# A helical minibinder against ribosome-recycling factor

The surface covered by this binder was a patch of strands, loops and short helical stretches, where aromatic side chains lay among charged ones. It belonged to ribosome-recycling factor from Candidatus Berkelbacteria, a protein that helps disassemble ribosomes after translation.

Target sequence: MVKDIISDAEKRMVGALSNLSEELKKIRTNRANSSLVEDIPVSYYGSTISLKEAATITTPEPSLIQIKPFDRNAIGDIELAIRNAELGFSPINDGTFVRISIPSLTEERRVELASQVKRAGENAKVQLRTLRGEAWSKVQDLVKKSEATEDDKYRSEKELNELIERMNKQVDSTVSAKEAEVMKI

Starting binder, 69 residues: ESEEERRYKAEYKRLVAQLIDLNNRLKAAKARVAAEDDDAVEEVLELEEQVRAKRKEVRAVGEKLLAAQ

Co-folded model of the target and the binder:
């Protein structure tokens, strides 16, 4: 049913916005969290993977991130990747673990976080467009099978366009609010 | 270094290479969606699922590798 397709698309888009909000909440923490470092690109065997795929990441204390590489030979590349991320961290490599103390936010760190906020919003918009495209394809398939009318097609296209427009505006609002929050002292 | 550790390390490296290939293909498909090529939407959805599954495989073998050390 066309109505069910639109309803499902909206639920999944709301989920995408919720995921964006959760991602942005992690950005202003003074507490150690694996989300602060897990997406850092790490050079491995001539290619790039995220830290999450290169190591186990734990937070044994509120101010400490502890990183143990899956492959022991990657520990130096992991340390270098963390330094290159310029997140204001001072990684300590003891040969087995890389440990990061979480410092207070600096102005340099705030600028870096604002850039992360903007990129998270851009990625959310790509996801929303993908979900709209999937829903639109399903509607067109129902019309081709004569399980929905051309009037249903016209109406659903208008609803999907209105839906994506609302969702994009919410992304922009959420990103703008978070950017302003991160840039405040 | 045990033979078990060596096997898991080789498997980990193999799975990482597969993940990298999937990520590159996903990035290209997303760029086509951003350029309003709607034909790429189904490819993005398929690749996102494959990437998620491969990430789980990579982490699982990585944990086995750690346990073998």
């Amino acid at each position: 049913m066309v109505k069910d397709i639109i309803s499902d698309a909206e639920k999944r888009m709301v989920g995408a916005l919720s995921n964006l909000s959760e991602e942005l909440k992690k950005i202003r923490t003074n507490r150690a969290n694996s989300s602060l470092v897990e997406d850092i690109p790490v050079s491995y065997y001539g290619s790039t993977i995220s830290l999450k795929e290169a190591a186990t990441i734990t937070t044994p204390e509120p101010s400490l991130i502890q990183i143990k590489p899956f492959d022991r030979n990657a520990i130096g590349d992991i340390e270098l990747a963390i330094r290159n991320a310029e997140l204001g961290f001072s990684p300590i490599n003891d040969g087995t673990f890389v440990r990061i103390s979480i410092p207070s936010l600096t102005e340099e760190r705030r600028v870096e976080l604002a850039s992360q906020v903007k990129r998270a919003g851009e990625n959310a918009k790509v996801q929303l467009r993908t979900l709209r495209g999937e829903a639109w394809s399903k509607v067109q398939d129902l019309v081709k099978k004569s399980e929905a009318t051309e009037d249903d097609k016209y109406r659903s296209e208008k609803e999907l366009n209105e839906l994506i427009e609302r969702m994009n505006k919410q992304v922009d609002s959420t990103v703008s609010a978070k950017e302003a929050e991160v840039m405040k002292i | 270094e045990s033979e078990e550790e060596r096997r898991y390390k080789a498997e980990y490296k193999r799975l990482v290479a597969q993940l990298i290939d999937l990520n590159n293909r996903l990035k290209a498909a997303k760029a086509r969606v951003a350029a309003e090529d709607d034909d790429a939407v189904e490819e993005v959805l398929e690749l996102e699922e494959q990437v998620r599954a491969k990430r789980k495989e990579v982490r699982a073998v990585g944990e086995k590798l750690l346990a073998a050390q």

All structures and outcomes here are model predictions, and experiments might find different effects on binding.

Initially, the binder's first helix lay against target Tyr44, Ser47 and Ile49, and its second against Lys52, Thr56 and Lys68. Both reached Glu53 and Phe70, while binder residues near the turn between them touched target Arg129, Thr130 and Glu134. Each round made substitutions in the incumbent, the best design so far, and was compared with it.

## Round 1: glutamate 63 to alanine

Alanine at position 63, in the second helix, left predicted affinity about unchanged. Glutamate had hydrogen-bonded to target Thr56 and rested against Phe70, whereas alanine only grazed Phe70. Binder Lys13 also lost contact with target Tyr44. These interactions apparently contributed little on balance, and the starting design remained the incumbent.

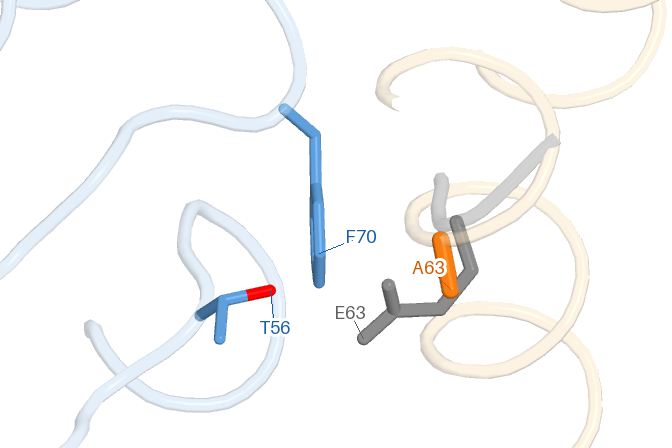
Glutamate 63 to alanine, with the old side chain gray, the new one orange, and target Thr56 and Phe70 blue. Each close-up shows one of several predicted models, with close polar atoms joined by dashes; some don't hold up in repeat predictions, and the text doesn't count them.

## Round 2: tyrosine 12 to isoleucine, valine 41 to threonine, valine 58 to tyrosine

These three substitutions came out behind in the prediction and were dropped. In the first helix, Tyr12 had packed against target Tyr44 and Phe70 and hydrogen-bonded to the Glu53 backbone. In the second, Val41 had touched target Thr130, and Val58 had touched Glu53. The variant could not be placed reliably, so its contacts were unknown and no single substitution could be blamed.

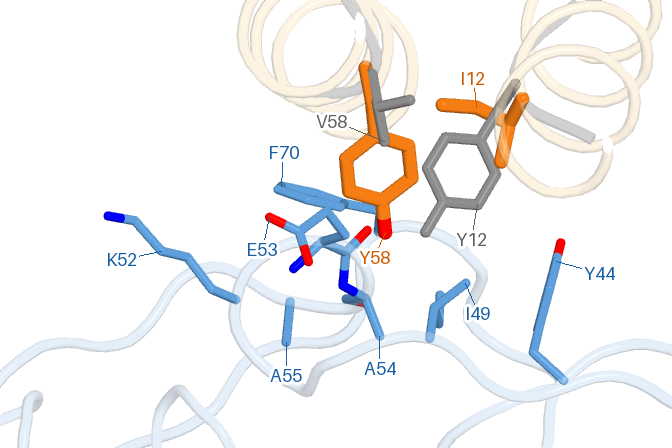
Tyrosine 12 to isoleucine and valine 58 to tyrosine, overlaid on the earlier pose near target Tyr44, Glu53 and Phe70.

## Round 3: lysine 9 to tyrosine

Predicted affinity increased greatly with tyrosine at position 9, in the first helix. Lysine had only brushed target Asp71 and Asn73, but tyrosine packed against Asp71 and hydrogen-bonded to it. A rigid ring bearing a donor probably suited this loop aspartate better than the flexible lysine had. Although binder Leu65 and Gln69 lost their contacts with target Phe70, the variant became the incumbent.

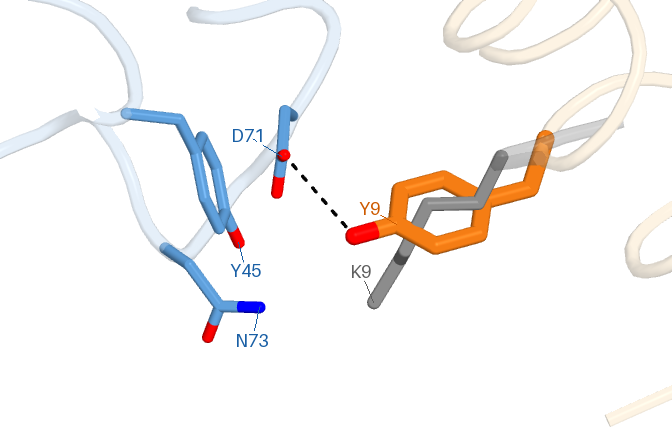
Lysine 9 to tyrosine beside target Tyr45, Asp71 and Asn73.

## Round 4: tyrosine 12 to isoleucine

Isoleucine at position 12, now alone, was computed to be strongly unfavorable and was discarded. Tyrosine had lain against target Phe70 while bonding to the Glu53 backbone, and the variant had no dependable binding pose. A short, branched side chain presumably could replace neither the ring nor its hydroxyl.

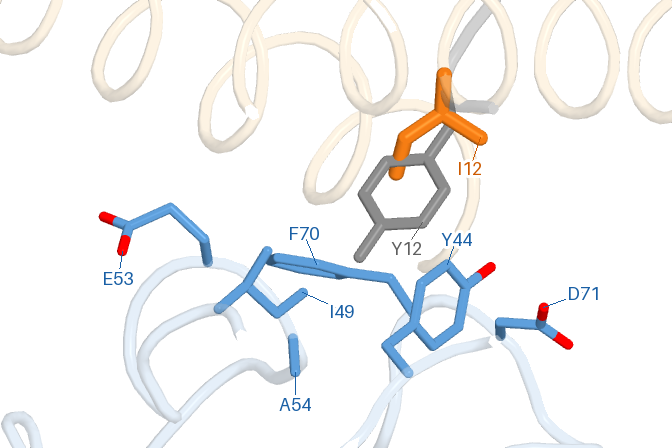
Tyrosine 12 to isoleucine, overlaid on the earlier pose among target Tyr44, Glu53 and Phe70.

## Round 5: glutamate 36 to glycine, arginine 55 to lysine

Glycine 36 and lysine 55 together came out ahead in the prediction, and both entered the incumbent. Position 36, in the connecting loop, had no lasting target contact before or after. In the second helix, Arg55 had hydrogen-bonded to target Ser50 and formed a salt bridge with Glu53, while lysine kept only the packing against Glu53. The contacts did not explain the gain. Glycine may have eased the turn, but neither substitution was tested alone.

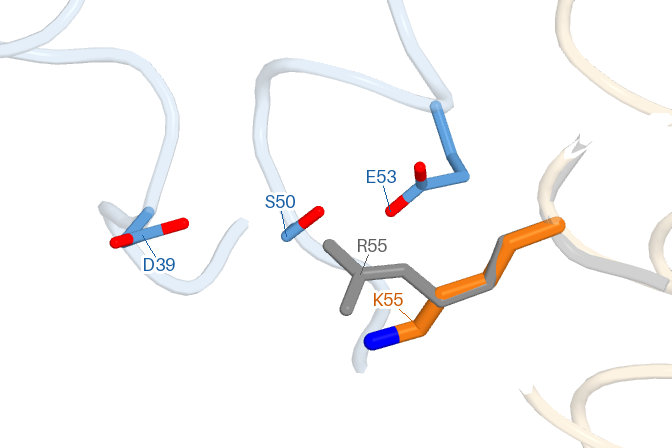
Arginine 55 to lysine near target Asp39, Ser50 and Glu53.

## Round 6: lysine 55 to asparagine, valine 58 to tyrosine

With asparagine 55 and tyrosine 58, predicted affinity decreased sharply, and the incumbent stood. Both original residues had packed against target Glu53 from the second helix, and no trustworthy pose emerged for the variant. Asparagine may have been too short, or tyrosine too bulky, but their effects could not be separated.

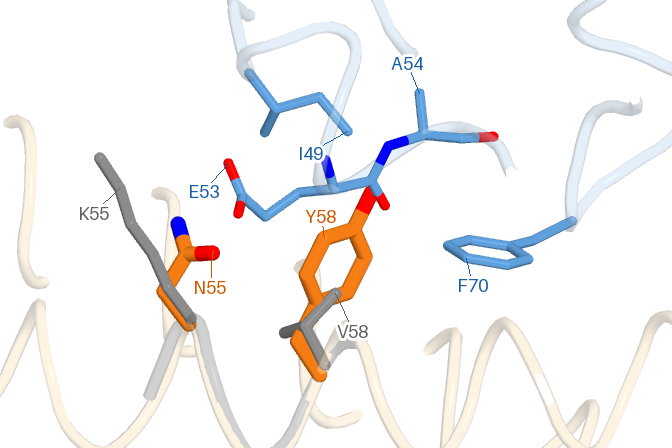
Valine 58 to tyrosine and lysine 55 to asparagine, overlaid on the earlier pose near target Ile49, Glu53 and Phe70.

## Round 7: tyrosine 12 to phenylalanine

Phenylalanine at position 12 was computed to be unfavorable and was not kept. Its ring still packed against target Tyr44 and Phe70, but the hydrogen bond to the Glu53 backbone disappeared. Since only a hydroxyl had been removed, that bond appeared to contribute in its own right.

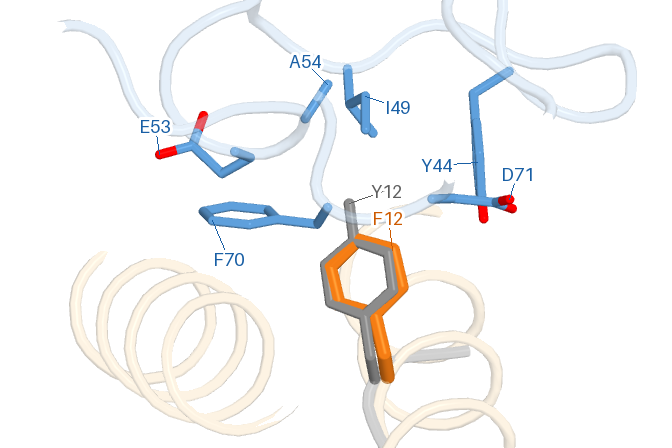
Tyrosine 12 to phenylalanine among target Tyr44, Glu53 and Phe70.

## Round 8: lysine 55 to proline, leucine 66 to valine

Proline 55 with valine 66 came out behind the incumbent in the prediction. Proline still touched target Glu53. Valine, near the end of the second helix, kept leucine's contacts with target Lys68 and Phe70 but not Thr56. Binder Leu65 regained target Phe70, while binder Arg59 lost its salt bridge to Glu53. Either helix distortion by proline or valine's shorter reach could have been responsible, and both were dropped.

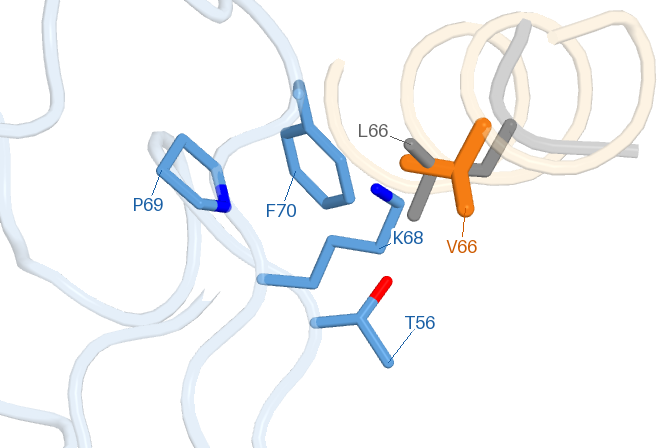
Leucine 66 to valine beside target Thr56, Lys68 and Phe70.

## Round 9: leucine 66 to phenylalanine

Phenylalanine at position 66 was computed to be highly unfavorable, so leucine stayed. Leucine had nestled against target Thr56, Lys68 and Phe70, whereas the ring touched only Lys68. The site seemed to select for shape, since a larger hydrophobic group packed less well.

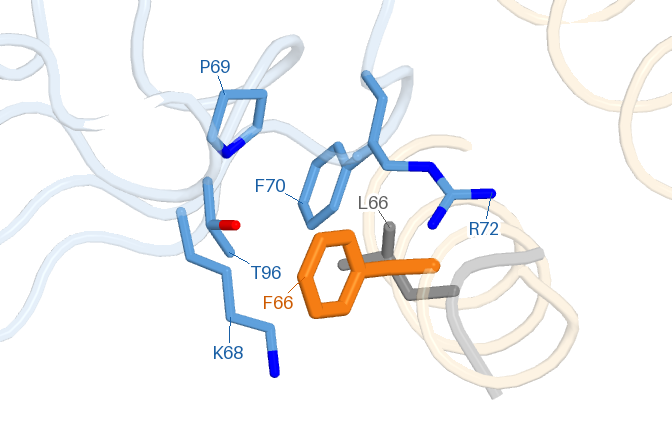
Leucine 66 to phenylalanine near target Lys68, Pro69 and Phe70, with the old binder overlaid on the new pose.

## Round 10: arginine 59 to aspartate

Predicted affinity decreased steeply with aspartate at position 59, in the second helix. Arginine had formed a salt bridge with target Glu53 and packed against Lys52 despite their shared positive charge. Aspartate lost both interactions and set a negative charge beside Glu53, probably turning attraction into repulsion. Binder Glu63 also left target Phe70. Arginine was retained.

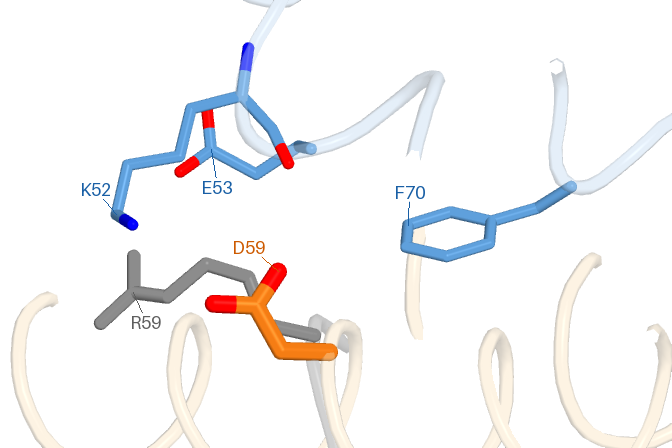
Arginine 59 to aspartate near target Lys52, Glu53 and Phe70.

## Round 11: tyrosine 12 to asparagine

Asparagine at position 12 came out far behind in the prediction and was set aside. It scarcely reached target Tyr44 and Phe70 and lacked tyrosine's bond to the Glu53 backbone. Binder Glu63 again lost target Phe70. A polar group evidently could not serve without the ring's length and packing surface.

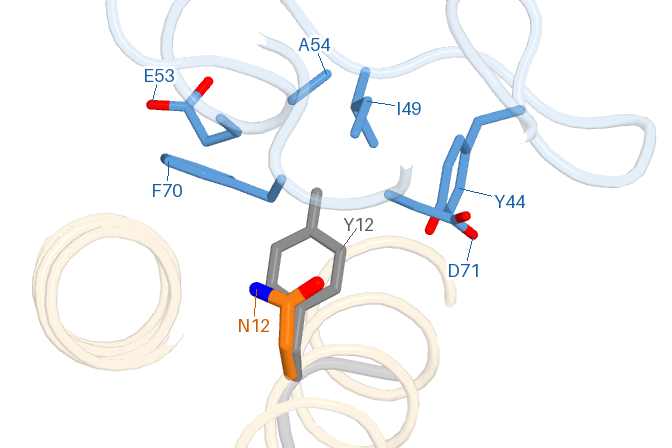
Tyrosine 12 to asparagine among target Tyr44, Glu53 and Phe70.

## Round 12: tyrosine 12 to leucine, lysine 55 to arginine, arginine 59 to alanine

This combination was computed to be strongly unfavorable, and the incumbent held. All three original residues had contacted target Glu53, and the variant's placement was too uncertain to interpret. Losing the Tyr12 ring and the Arg59 charge was a plausible cause given earlier rounds, though no substitution was isolated here.

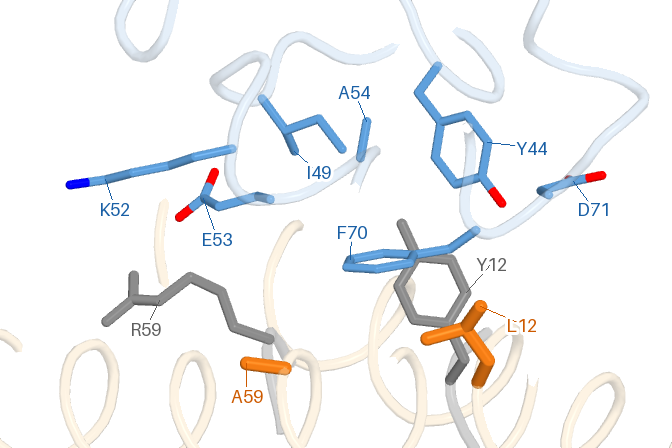
Tyrosine 12 to leucine and arginine 59 to alanine near target Tyr44, Lys52, Glu53 and Phe70.

## Round 13: lysine 13 to methionine, isoleucine 20 to glutamate, lysine 55 to arginine

Predicted affinity decreased with these three substitutions, and none was carried forward. In the first helix, Met13 preserved lysine's packing against target Tyr44 and Tyr45, while Glu20 kept isoleucine's contact with Ser47 but lost Ile49. Arg55 restored the bonds to target Ser50 and Glu53. Binder Gln69 regained the target Phe70 backbone, and binder Leu19 left Glu53. An unpaired charge at position 20 may have been costly, but the return to arginine could also have mattered.

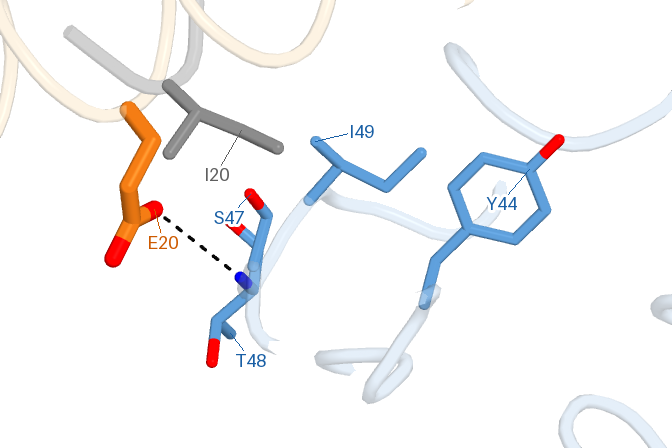
Isoleucine 20 to glutamate beside target Tyr44, Ser47 and Ile49.

## Round 14: lysine 13 to methionine, lysine 64 to glutamate

Methionine 13 with glutamate 64 came out about level in the prediction, leaving the incumbent in place. Methionine lay against target Tyr44 and Tyr45 as lysine had, suggesting that a long nonpolar stem sufficed there. Position 64, in the second helix, made no persistent target contact with either charge.

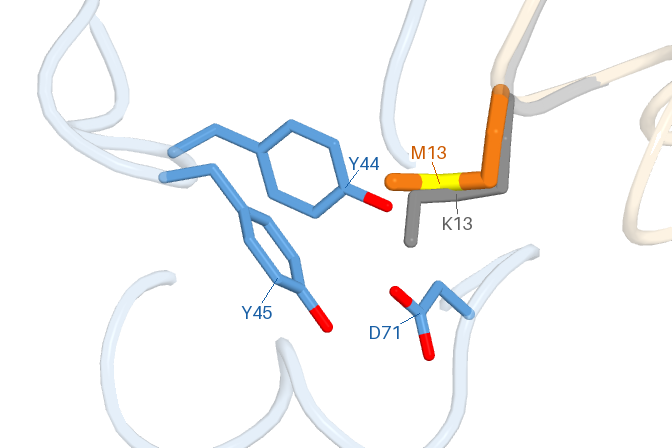
Lysine 13 to methionine beside target Tyr44, Tyr45 and Asp71.

## Round 15: tyrosine 9 to arginine, glutamine 18 to glutamate, isoleucine 20 to glutamine

These first-helix substitutions were together computed to be favorable, and the variant became the incumbent. Arg9 still packed against target Asp71 and replaced tyrosine's hydrogen bond with a salt bridge, though it approached the like charge of Arg72. Gln20 gave up target Ile49 but kept touching Ser47 and added a hydrogen bond to it. Position 18 had no steady target contact either way.

Binder Leu65 gained packing against target Phe70 and Asp71, binder Gln69 bonded to the Phe70 backbone, and binder Leu19 lost target Glu53. The new polar pairings plausibly helped, but the credit could not be divided.

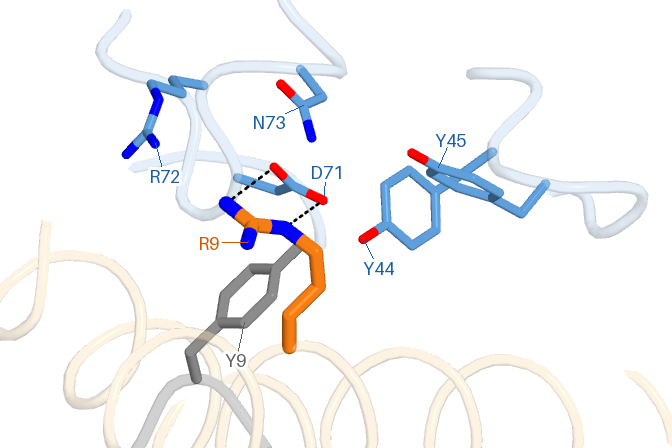
Tyrosine 9 to arginine near target Tyr45, Asp71, Arg72 and Asn73.

## The resulting design

The round 15 variant was the best overall, far ahead of the start in the prediction and with a confidently modelled interface. It differed from the start at Arg9, Glu18, Gln20, Gly36 and Lys55.

Final binder: ESEEERRYRAEYKRLVAELQDLNNRLKAAKARVAAGDDDAVEEVLELEEQVRAKKKEVRAVGEKLLAAQ

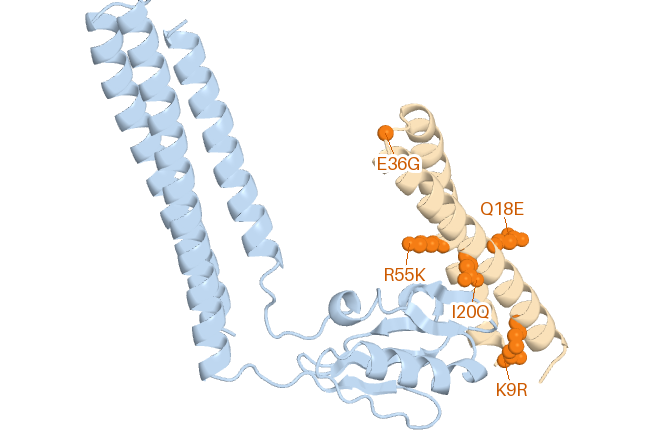
The final complex, with the target pale blue, the binder pale orange, and side chains that differ from the start as orange spheres.

## What the predictions favored on this surface

Binder positions 9, 12, 59 and 66 carried the clearest effects. The predictions favored tyrosine at 12, with its ring against target Tyr44 and Phe70 and its hydroxyl at the Glu53 backbone. They favored arginine at 59 to pair with target Glu53, and leucine at 66 against target Lys68 and Phe70. Position 9 suited a side chain that both packed against and bonded to target Asp71, as tyrosine and arginine did and the original lysine did not.

Glutamine 20, glycine 36 and lysine 55 had support only in combinations, while binder positions 13, 63 and 64 tolerated the changes in rounds 1 and 14. The predictions argued against replacing Tyr12, placing a negative charge at 59, or putting a bulky ring at 66. Tyrosine at 58 and proline at 55 also warranted caution, although neither was tested alone.